Substitutions in a nanobody against an HTH hxlR-type domain-containing protein

The target was an HTH hxlR-type domain-containing protein from Bacteroidota.

Target sequence: MTERKTSSTNYRNQSFLEEKCSLNELLDLVSKRWFSDVLFCIQEGNNRFKLIKDDLKYISDTILSDRLKLLERYGLITRTDFDEIPPKVEYSLTDKGEELSGLLGQMCDFSDTLMAKIDTRAKAAALNT

Starting nanobody, numbered sequentially along the chain: EVQLVESGGGLVQPGGSLRLSCAASGFALKRGTSSWVRQAPGKGLEWIGRINMLGDTEYNPSLKSLVTISRDNSKNTLYLQMNSLRAEDTATYYCATVKYRGFSGPRKTYWGQGTTVTVSS

In silico complex, binder last:
């Protein structure tokens, strides 16, 4: 049995990715389930935990909390605690959050065109079903 | 709640021009892709064109020289300019917008109720 030279070639490829381009890290981040959905939801004005949860419907409290913490950790949203009774916490996009949301939206539009999924045209044909 | 309301339809003579409006509420049109679609009496739906989030437009090739789609973000309103109108342009005109809900949720398309354009002498 011969072991491939995976250690040398694979190591070089992995080292290159880790040191030169962080795109894989960004893609890992934005591909987490609900990540882009929470970001877009806040962009649309759903700026409180319950509003976001109601808009997304099936997201669990634990996942929503984790996504909000992650978004805040990367500086994509700000969390404002008004220190009131009952508690009032609001979320809003930072400039980087708005920039990322724009990029993701453009990727969605491009993907629809690339994959020949012109939903408007397909749904126009299925109107009144 | 997202609502789209078309207006500006009516009776127009052949060769005339008309500008249709689609006022949106509950959703910023600049954050989605919006389209115009028409349905002539007794016919199926015909796609006219779309405008994406960047403001880039794409048109049905058979209509490209006759129509222009634009968006006024400050008024949250989509427009369809139609020129050199002919009897075959008689139809109900609908606007539609696609709301991207992220990678996990379904896409949702919202439709207006339509506005009727009649091209007749």

All structures were modelled, and all effects on binding were predicted from them rather than measured.

The first design, p.Arg50Pro in CDR2, scored below the starting nanobody. The arginine had formed a salt bridge with target Asp109 and a hydrogen bond with target Thr113, whereas the proline variant could not be placed reliably. Proline can make neither bond and may also have strained the backbone.

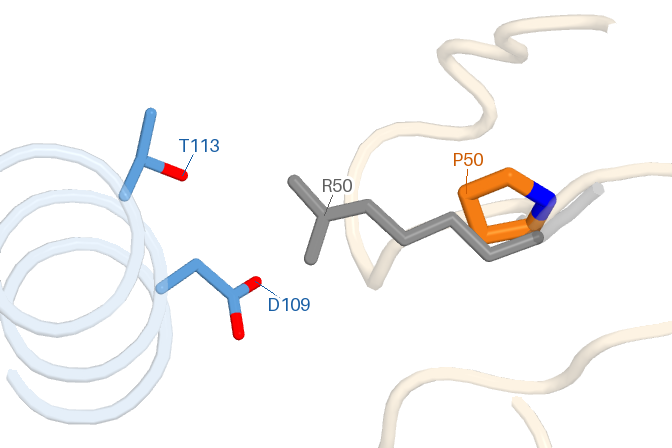
The p.Arg50Pro site, with the old side chain in gray, the new one in orange, and target Asp109 and Thr113 in blue. The close-ups each come from a single predicted structure, whose polar contacts are dashed; the text follows the consensus of the predictions, so the two can differ.

With p.Gly105Arg in CDR3, the design scored above the start and became the running best. Glycine had offered only a backbone hydrogen bond to target Asp37. In a shifted pose, arginine formed salt bridges with target Glu44 and Asp55 and lay against Leu56, suggesting that a long, positive side chain suited this acidic patch.

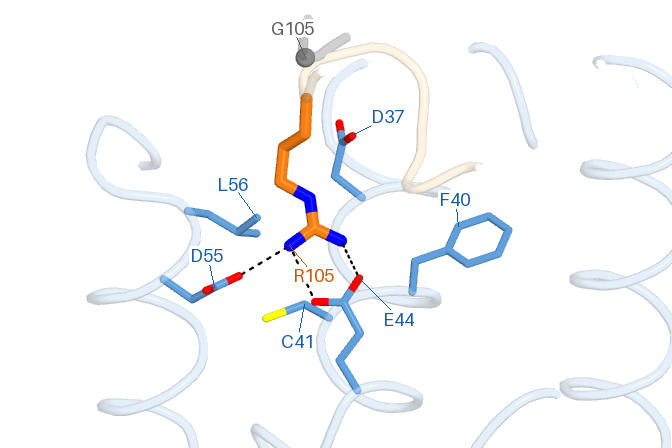
Binder p.Gly105Arg with target Asp37, Glu44, Asp55 and Leu56.

Combining p.Lys99Arg and p.Phe103Leu in CDR3 scored about level with the running best, and neither was kept. Binder Arg99 rested against target Glu44, which the lysine had only grazed. Binder Leu103 lost the ring's contact with target Ser31 but preserved the backbone hydrogen bonds to Ser36 and Asp37.

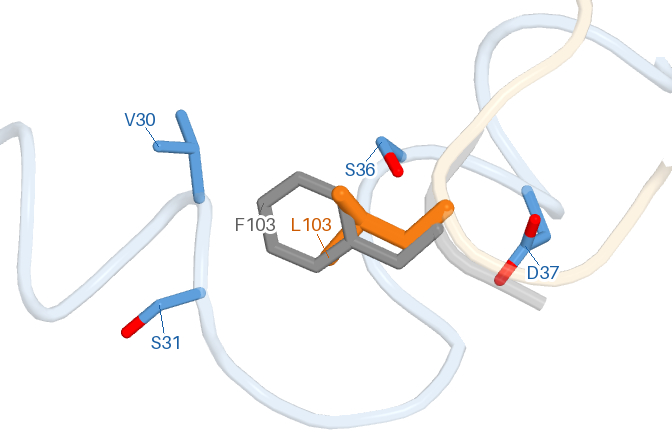
Binder p.Phe103Leu with target Ser31, Ser36 and Asp37.

The substitution p.Arg50Lys made little difference and was left out. In this background the arginine had already lost its salt bridge and merely brushed target Thr113, so a lysine with no lasting contact probably gave up little.

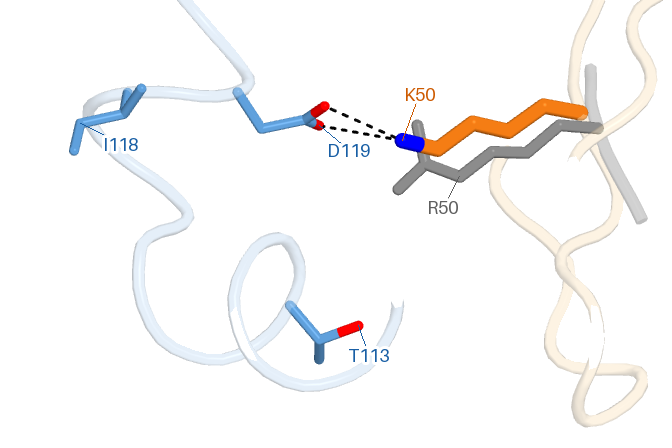
Binder p.Arg50Lys with target Thr113, Ile118 and Asp119.

A design carrying p.Arg50Leu, p.Phe103Thr and p.Arg105His scored below the running best. No dependable pose emerged. Shorter and mostly neutral, histidine would be a poor replacement in the salt bridges to target Glu44 and Asp55, but its effect could not be separated from the others.

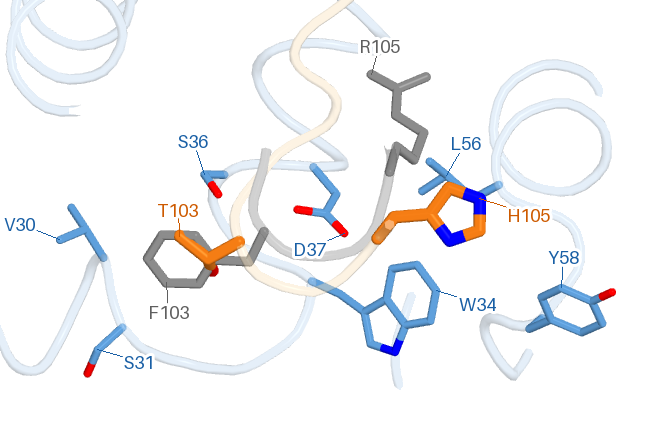
Binder p.Arg105His and p.Phe103Thr with target Trp34, Ser36, Asp37 and Leu56.

In CDR2, p.Met53His scored on a par with the running best and was not retained. Methionine had touched target Gly105 and Gln106, while histidine touched target Gly102 and Gly105, apparently an even trade along the same helix.

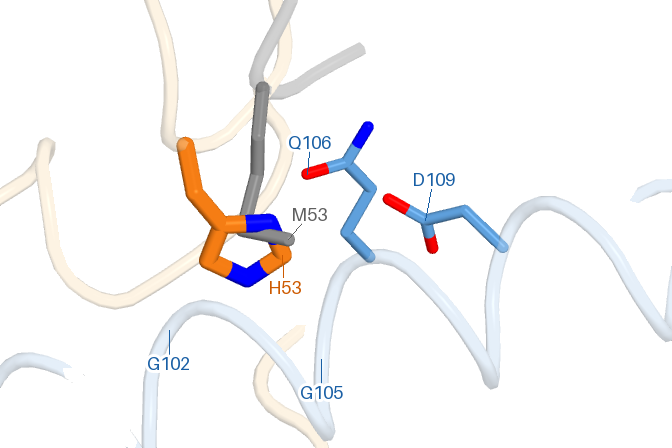
Binder p.Met53His with target Gly102, Gly105 and Gln106.

The p.Phe103Pro design roughly tied with the running best and did not replace it. Proline sat against target Asp37, giving up the contact with Ser31 and the backbone hydrogen bonds to Ser36 and Asp37. The contacts did not explain why this cost so little.

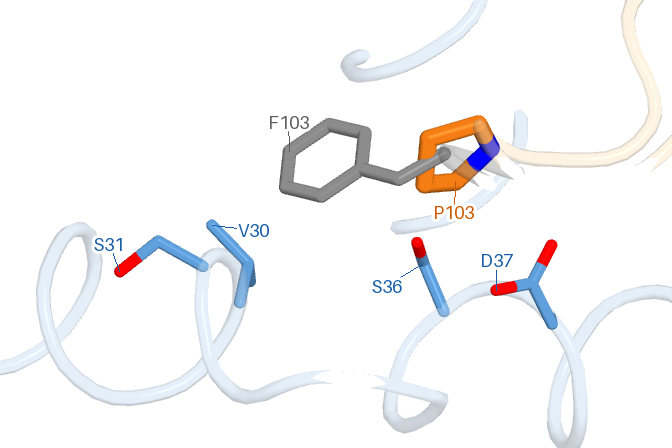
Binder p.Phe103Pro with target Ser31, Ser36 and Asp37.

In CDR1, p.Thr33Arg scored above the running best and was carried forward. Threonine had hydrogen-bonded to target Asp109. Arginine lay against that residue, formed a salt bridge with it and reached the backbone of target Leu127 and Thr129, so both charge and length plausibly helped. The pose also moved, restoring a hydrogen bond from binder Tyr100 to target Asp109.

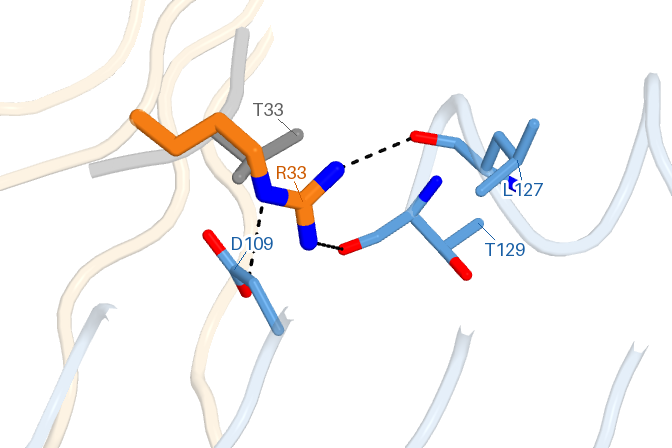
Binder p.Thr33Arg with target Asp109, Leu127 and Thr129.

At the same position, p.Arg33Gln scored below the new running best. Glutamine hydrogen-bonded to target Asp109 and Arg121 in an altered pose, but lacked the salt bridge and the bonds to the target's C-terminal backbone. Neutral hydrogen bonding seemed an incomplete substitute.

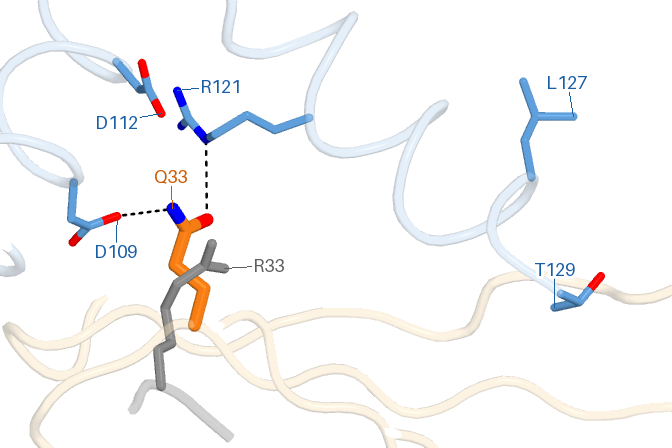
Binder p.Arg33Gln with target Asp109, Arg121, Leu127 and Thr129.

Pairing p.Arg33Thr with p.Thr109Ile in CDR3 gave a design that scored below the running best. Binder position 33 fell back to a hydrogen bond with target Asp109, while binder position 109 went from no stable contact to skimming target Ala126. Given the earlier results at position 33, losing the arginine was the likelier cause.

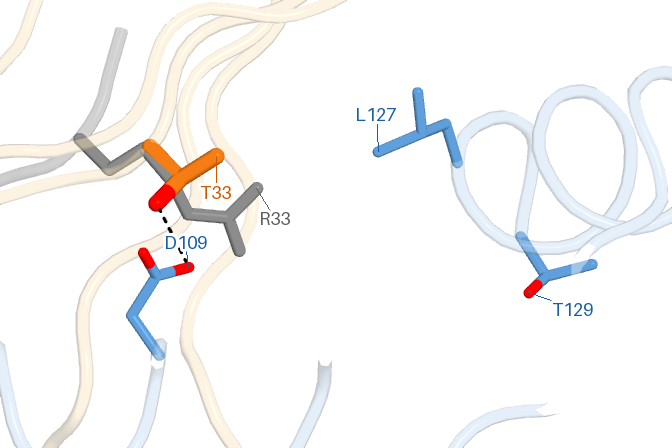
Binder p.Arg33Thr with target Asp109, Leu127 and Thr129.

Together, p.Arg31Tyr in CDR1 and p.Leu54Ile in CDR2 scored below the running best. Tyrosine leaned on target Gly102 in place of arginine's contacts with target Gln43 and salt bridge to Glu98. Isoleucine, which branches nearer the backbone, lost leucine's contact with target Gln106. The pose shifted too, and either substitution could have been responsible.

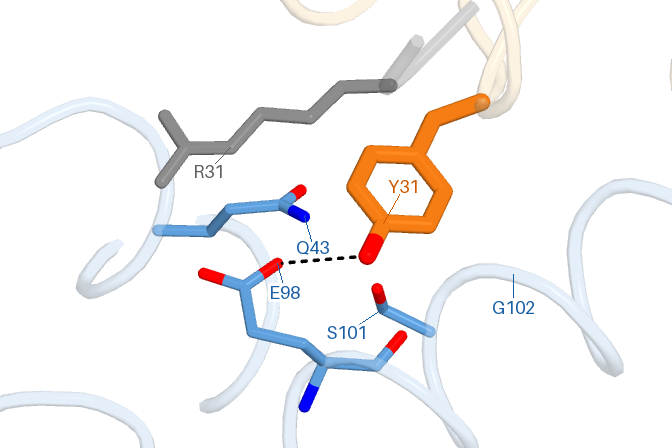
Binder p.Arg31Tyr with target Gln43, Glu98 and Gly102.

The CDR3 pair p.Arg101Lys and p.Gly102His scored far below the running best. Arginine had formed a salt bridge with target Glu44, and glycine had lain close to target Ser36, Asp37 and Phe40. The variant's placement was too uncertain to interpret. Histidine may have crowded that space or disfavored a turn open to glycine, though it was not tested alone.

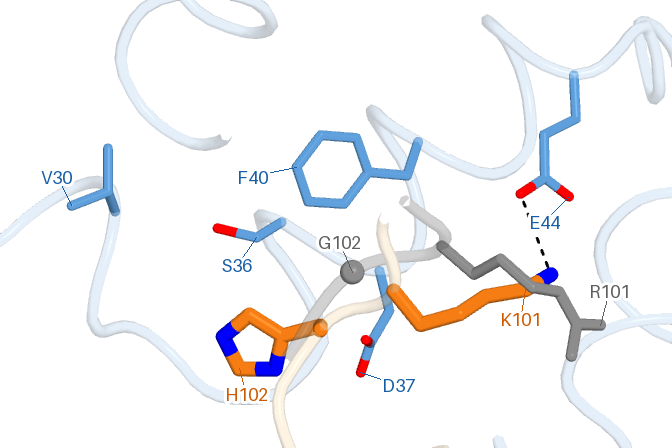
Binder p.Gly102His and p.Arg101Lys with target Ser36, Asp37, Phe40 and Glu44.

Further along CDR3, p.Arg105Lys with p.Arg107Glu scored far below the running best. Although the pose changed, lysine kept the salt bridges to target Glu44 and Asp55, losing the Leu56 contact and the backbone bond to Asp37. Glutamate lost arginine's salt bridges to target Asp109 and Asp112 and hardly reached Cys108. Placing a negative charge near those acids was probably the larger penalty, but the pairing left this unproven.

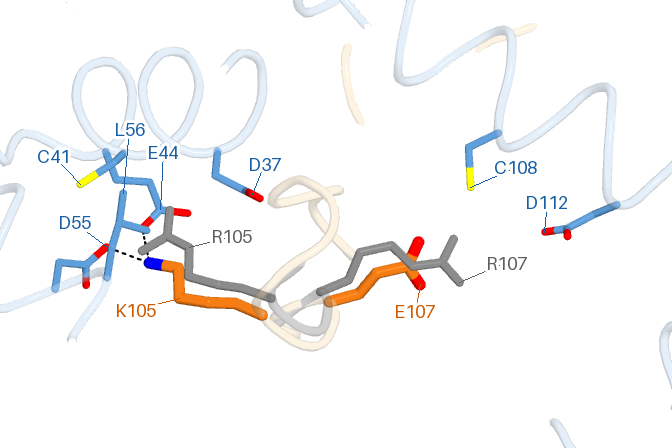
Binder p.Arg105Lys and p.Arg107Glu with target Glu44, Asp55, Leu56 and Asp112.

The combination of p.Arg101Val and p.Arg107Lys scored about even with the running best and was not adopted. Binder Lys107 still paired with target Asp112. Valine gave up the salt bridge to target Glu44, but binder Lys99 took it over as the pose adjusted, which may have compensated.

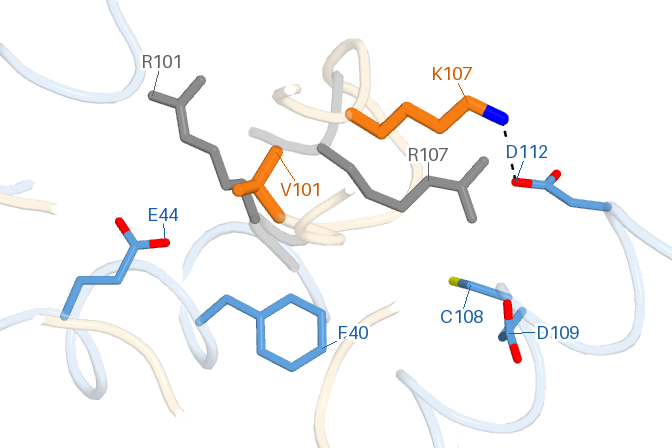
Binder p.Arg107Lys and p.Arg101Val with target Phe40, Glu44, Asp109 and Asp112.

With p.Asp56Tyr in CDR2 and p.Val98Arg in CDR3, the design scored above the running best, and both were kept. The old residues had scarcely met the target, whereas tyrosine rested on target Gln106 and arginine hydrogen-bonded to the backbone of target Ala126. Binder Arg33 also gained a salt bridge to target Asp112, and binder Arg50 bonded to target Thr113 and the Asp109 backbone. Both substitutions added reach and made the binder more positive, so either could have helped on this acidic surface.

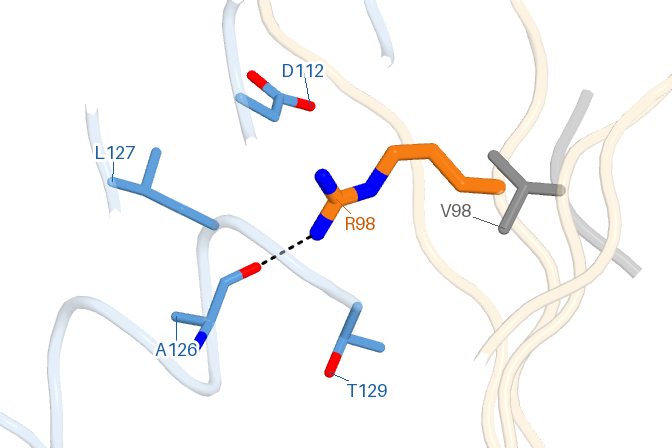
Binder p.Val98Arg with target Asp112, Ala126, Leu127 and Thr129.

Introducing p.Tyr56Ser, p.Ala96Ser and p.Phe103Thr put the design below the running best. Neither serine held a contact, whereas the tyrosine had covered target Gln106 and the CDR3 alanine had grazed target Thr129. Threonine hydrogen-bonded to target Asp37 but lost the packing that phenylalanine by then made with target Ser36, Leu104 and Cys108. Removing the aromatic surfaces was a plausible cause.

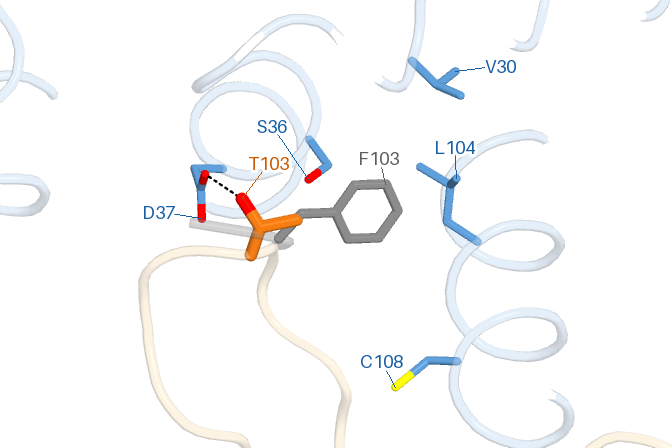
Binder p.Phe103Thr with target Ser36, Asp37, Leu104 and Cys108.

A design with p.Arg31Leu, p.Met53Leu and p.Glu58Leu scored above the running best and replaced it. Binder Leu31 stayed against target Gln43 without the salt bridge to Glu98. Binder Leu53 settled onto target Gly102 and Gly105, where methionine had become loose, while Leu58 in CDR2 only brushed target Thr113, as glutamate had. Closer packing or removal of an acid may have helped, but no substitution was isolated.

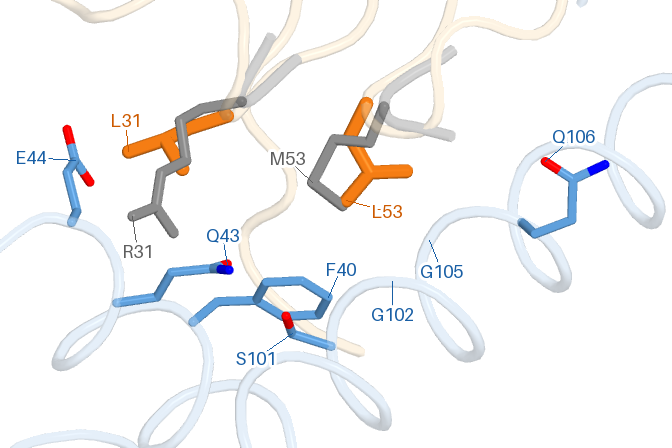
Binder p.Met53Leu and p.Arg31Leu with target Gln43, Gly102 and Gly105.

The p.Arg107His design scored about level with the running best and was not taken forward. Histidine made no persistent contact, losing the salt bridge to target Asp112. Binder Arg98 switched from target Ala126 to that aspartate, possibly covering the loss.

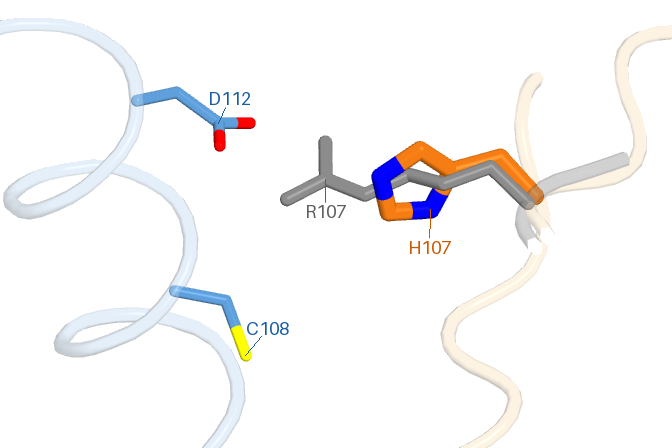
Binder p.Arg107His with target Cys108 and Asp112.

The best design overall carried p.Arg31Leu, p.Thr33Arg, p.Met53Leu, p.Asp56Tyr, p.Glu58Leu, p.Val98Arg and p.Gly105Arg. It scored far above the start, and its interface was predicted with confidence.

Final sequence: EVQLVESGGGLVQPGGSLRLSCAASGFALKLGRSSWVRQAPGKGLEWIGRINLLGYTLYNPSLKSLVTISRDNSKNTLYLQMNSLRAEDTATYYCATRKYRGFSRPRKTYWGQGTTVTVSS

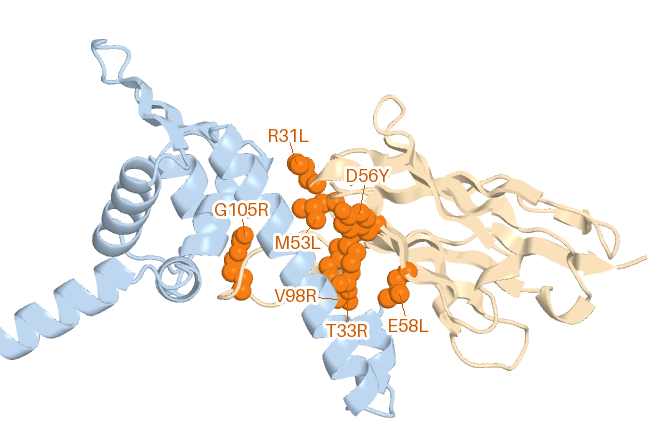
The final complex, with the target in pale blue, the binder in pale orange and side chains that differ from the start as orange spheres.

The predictions chiefly favored long, positive side chains facing the target's acidic patches. The clearest evidence came from binder Arg33 and Arg105, each introduced alone. In the final model, the first paired with target Asp109 and Asp112, while the second paired with target Asp37 and Asp55 and lay against Trp34 and Leu56. Binder Lys99 and Arg107 added salt bridges to target Glu44 and Asp112, respectively. Losing the charge at binder position 101 or 107 was tolerated in designs where another basic residue took over its partner.

Around these charges, the favored designs had leucine at binder positions 53 and 54 and tyrosine at 56, covering target Gly102, Gly105 and Gln106, with binder Leu31 on target Gln43 and binder Arg98 reaching the target's C-terminal backbone. These preferences rested on combined substitutions. Binder Tyr100 and Ser104 contacted the target but were never varied, and binder position 103 accepted leucine or proline in an earlier pose.

The predictions argued against proline at binder position 50 and shorter, neutral residues at 33. Less certainly, because other substitutions accompanied them, they disfavored threonine at binder position 103 and replacing the arginine at 105. The steepest predicted losses came in the designs that put histidine in place of binder Gly102 or an acid at binder position 107.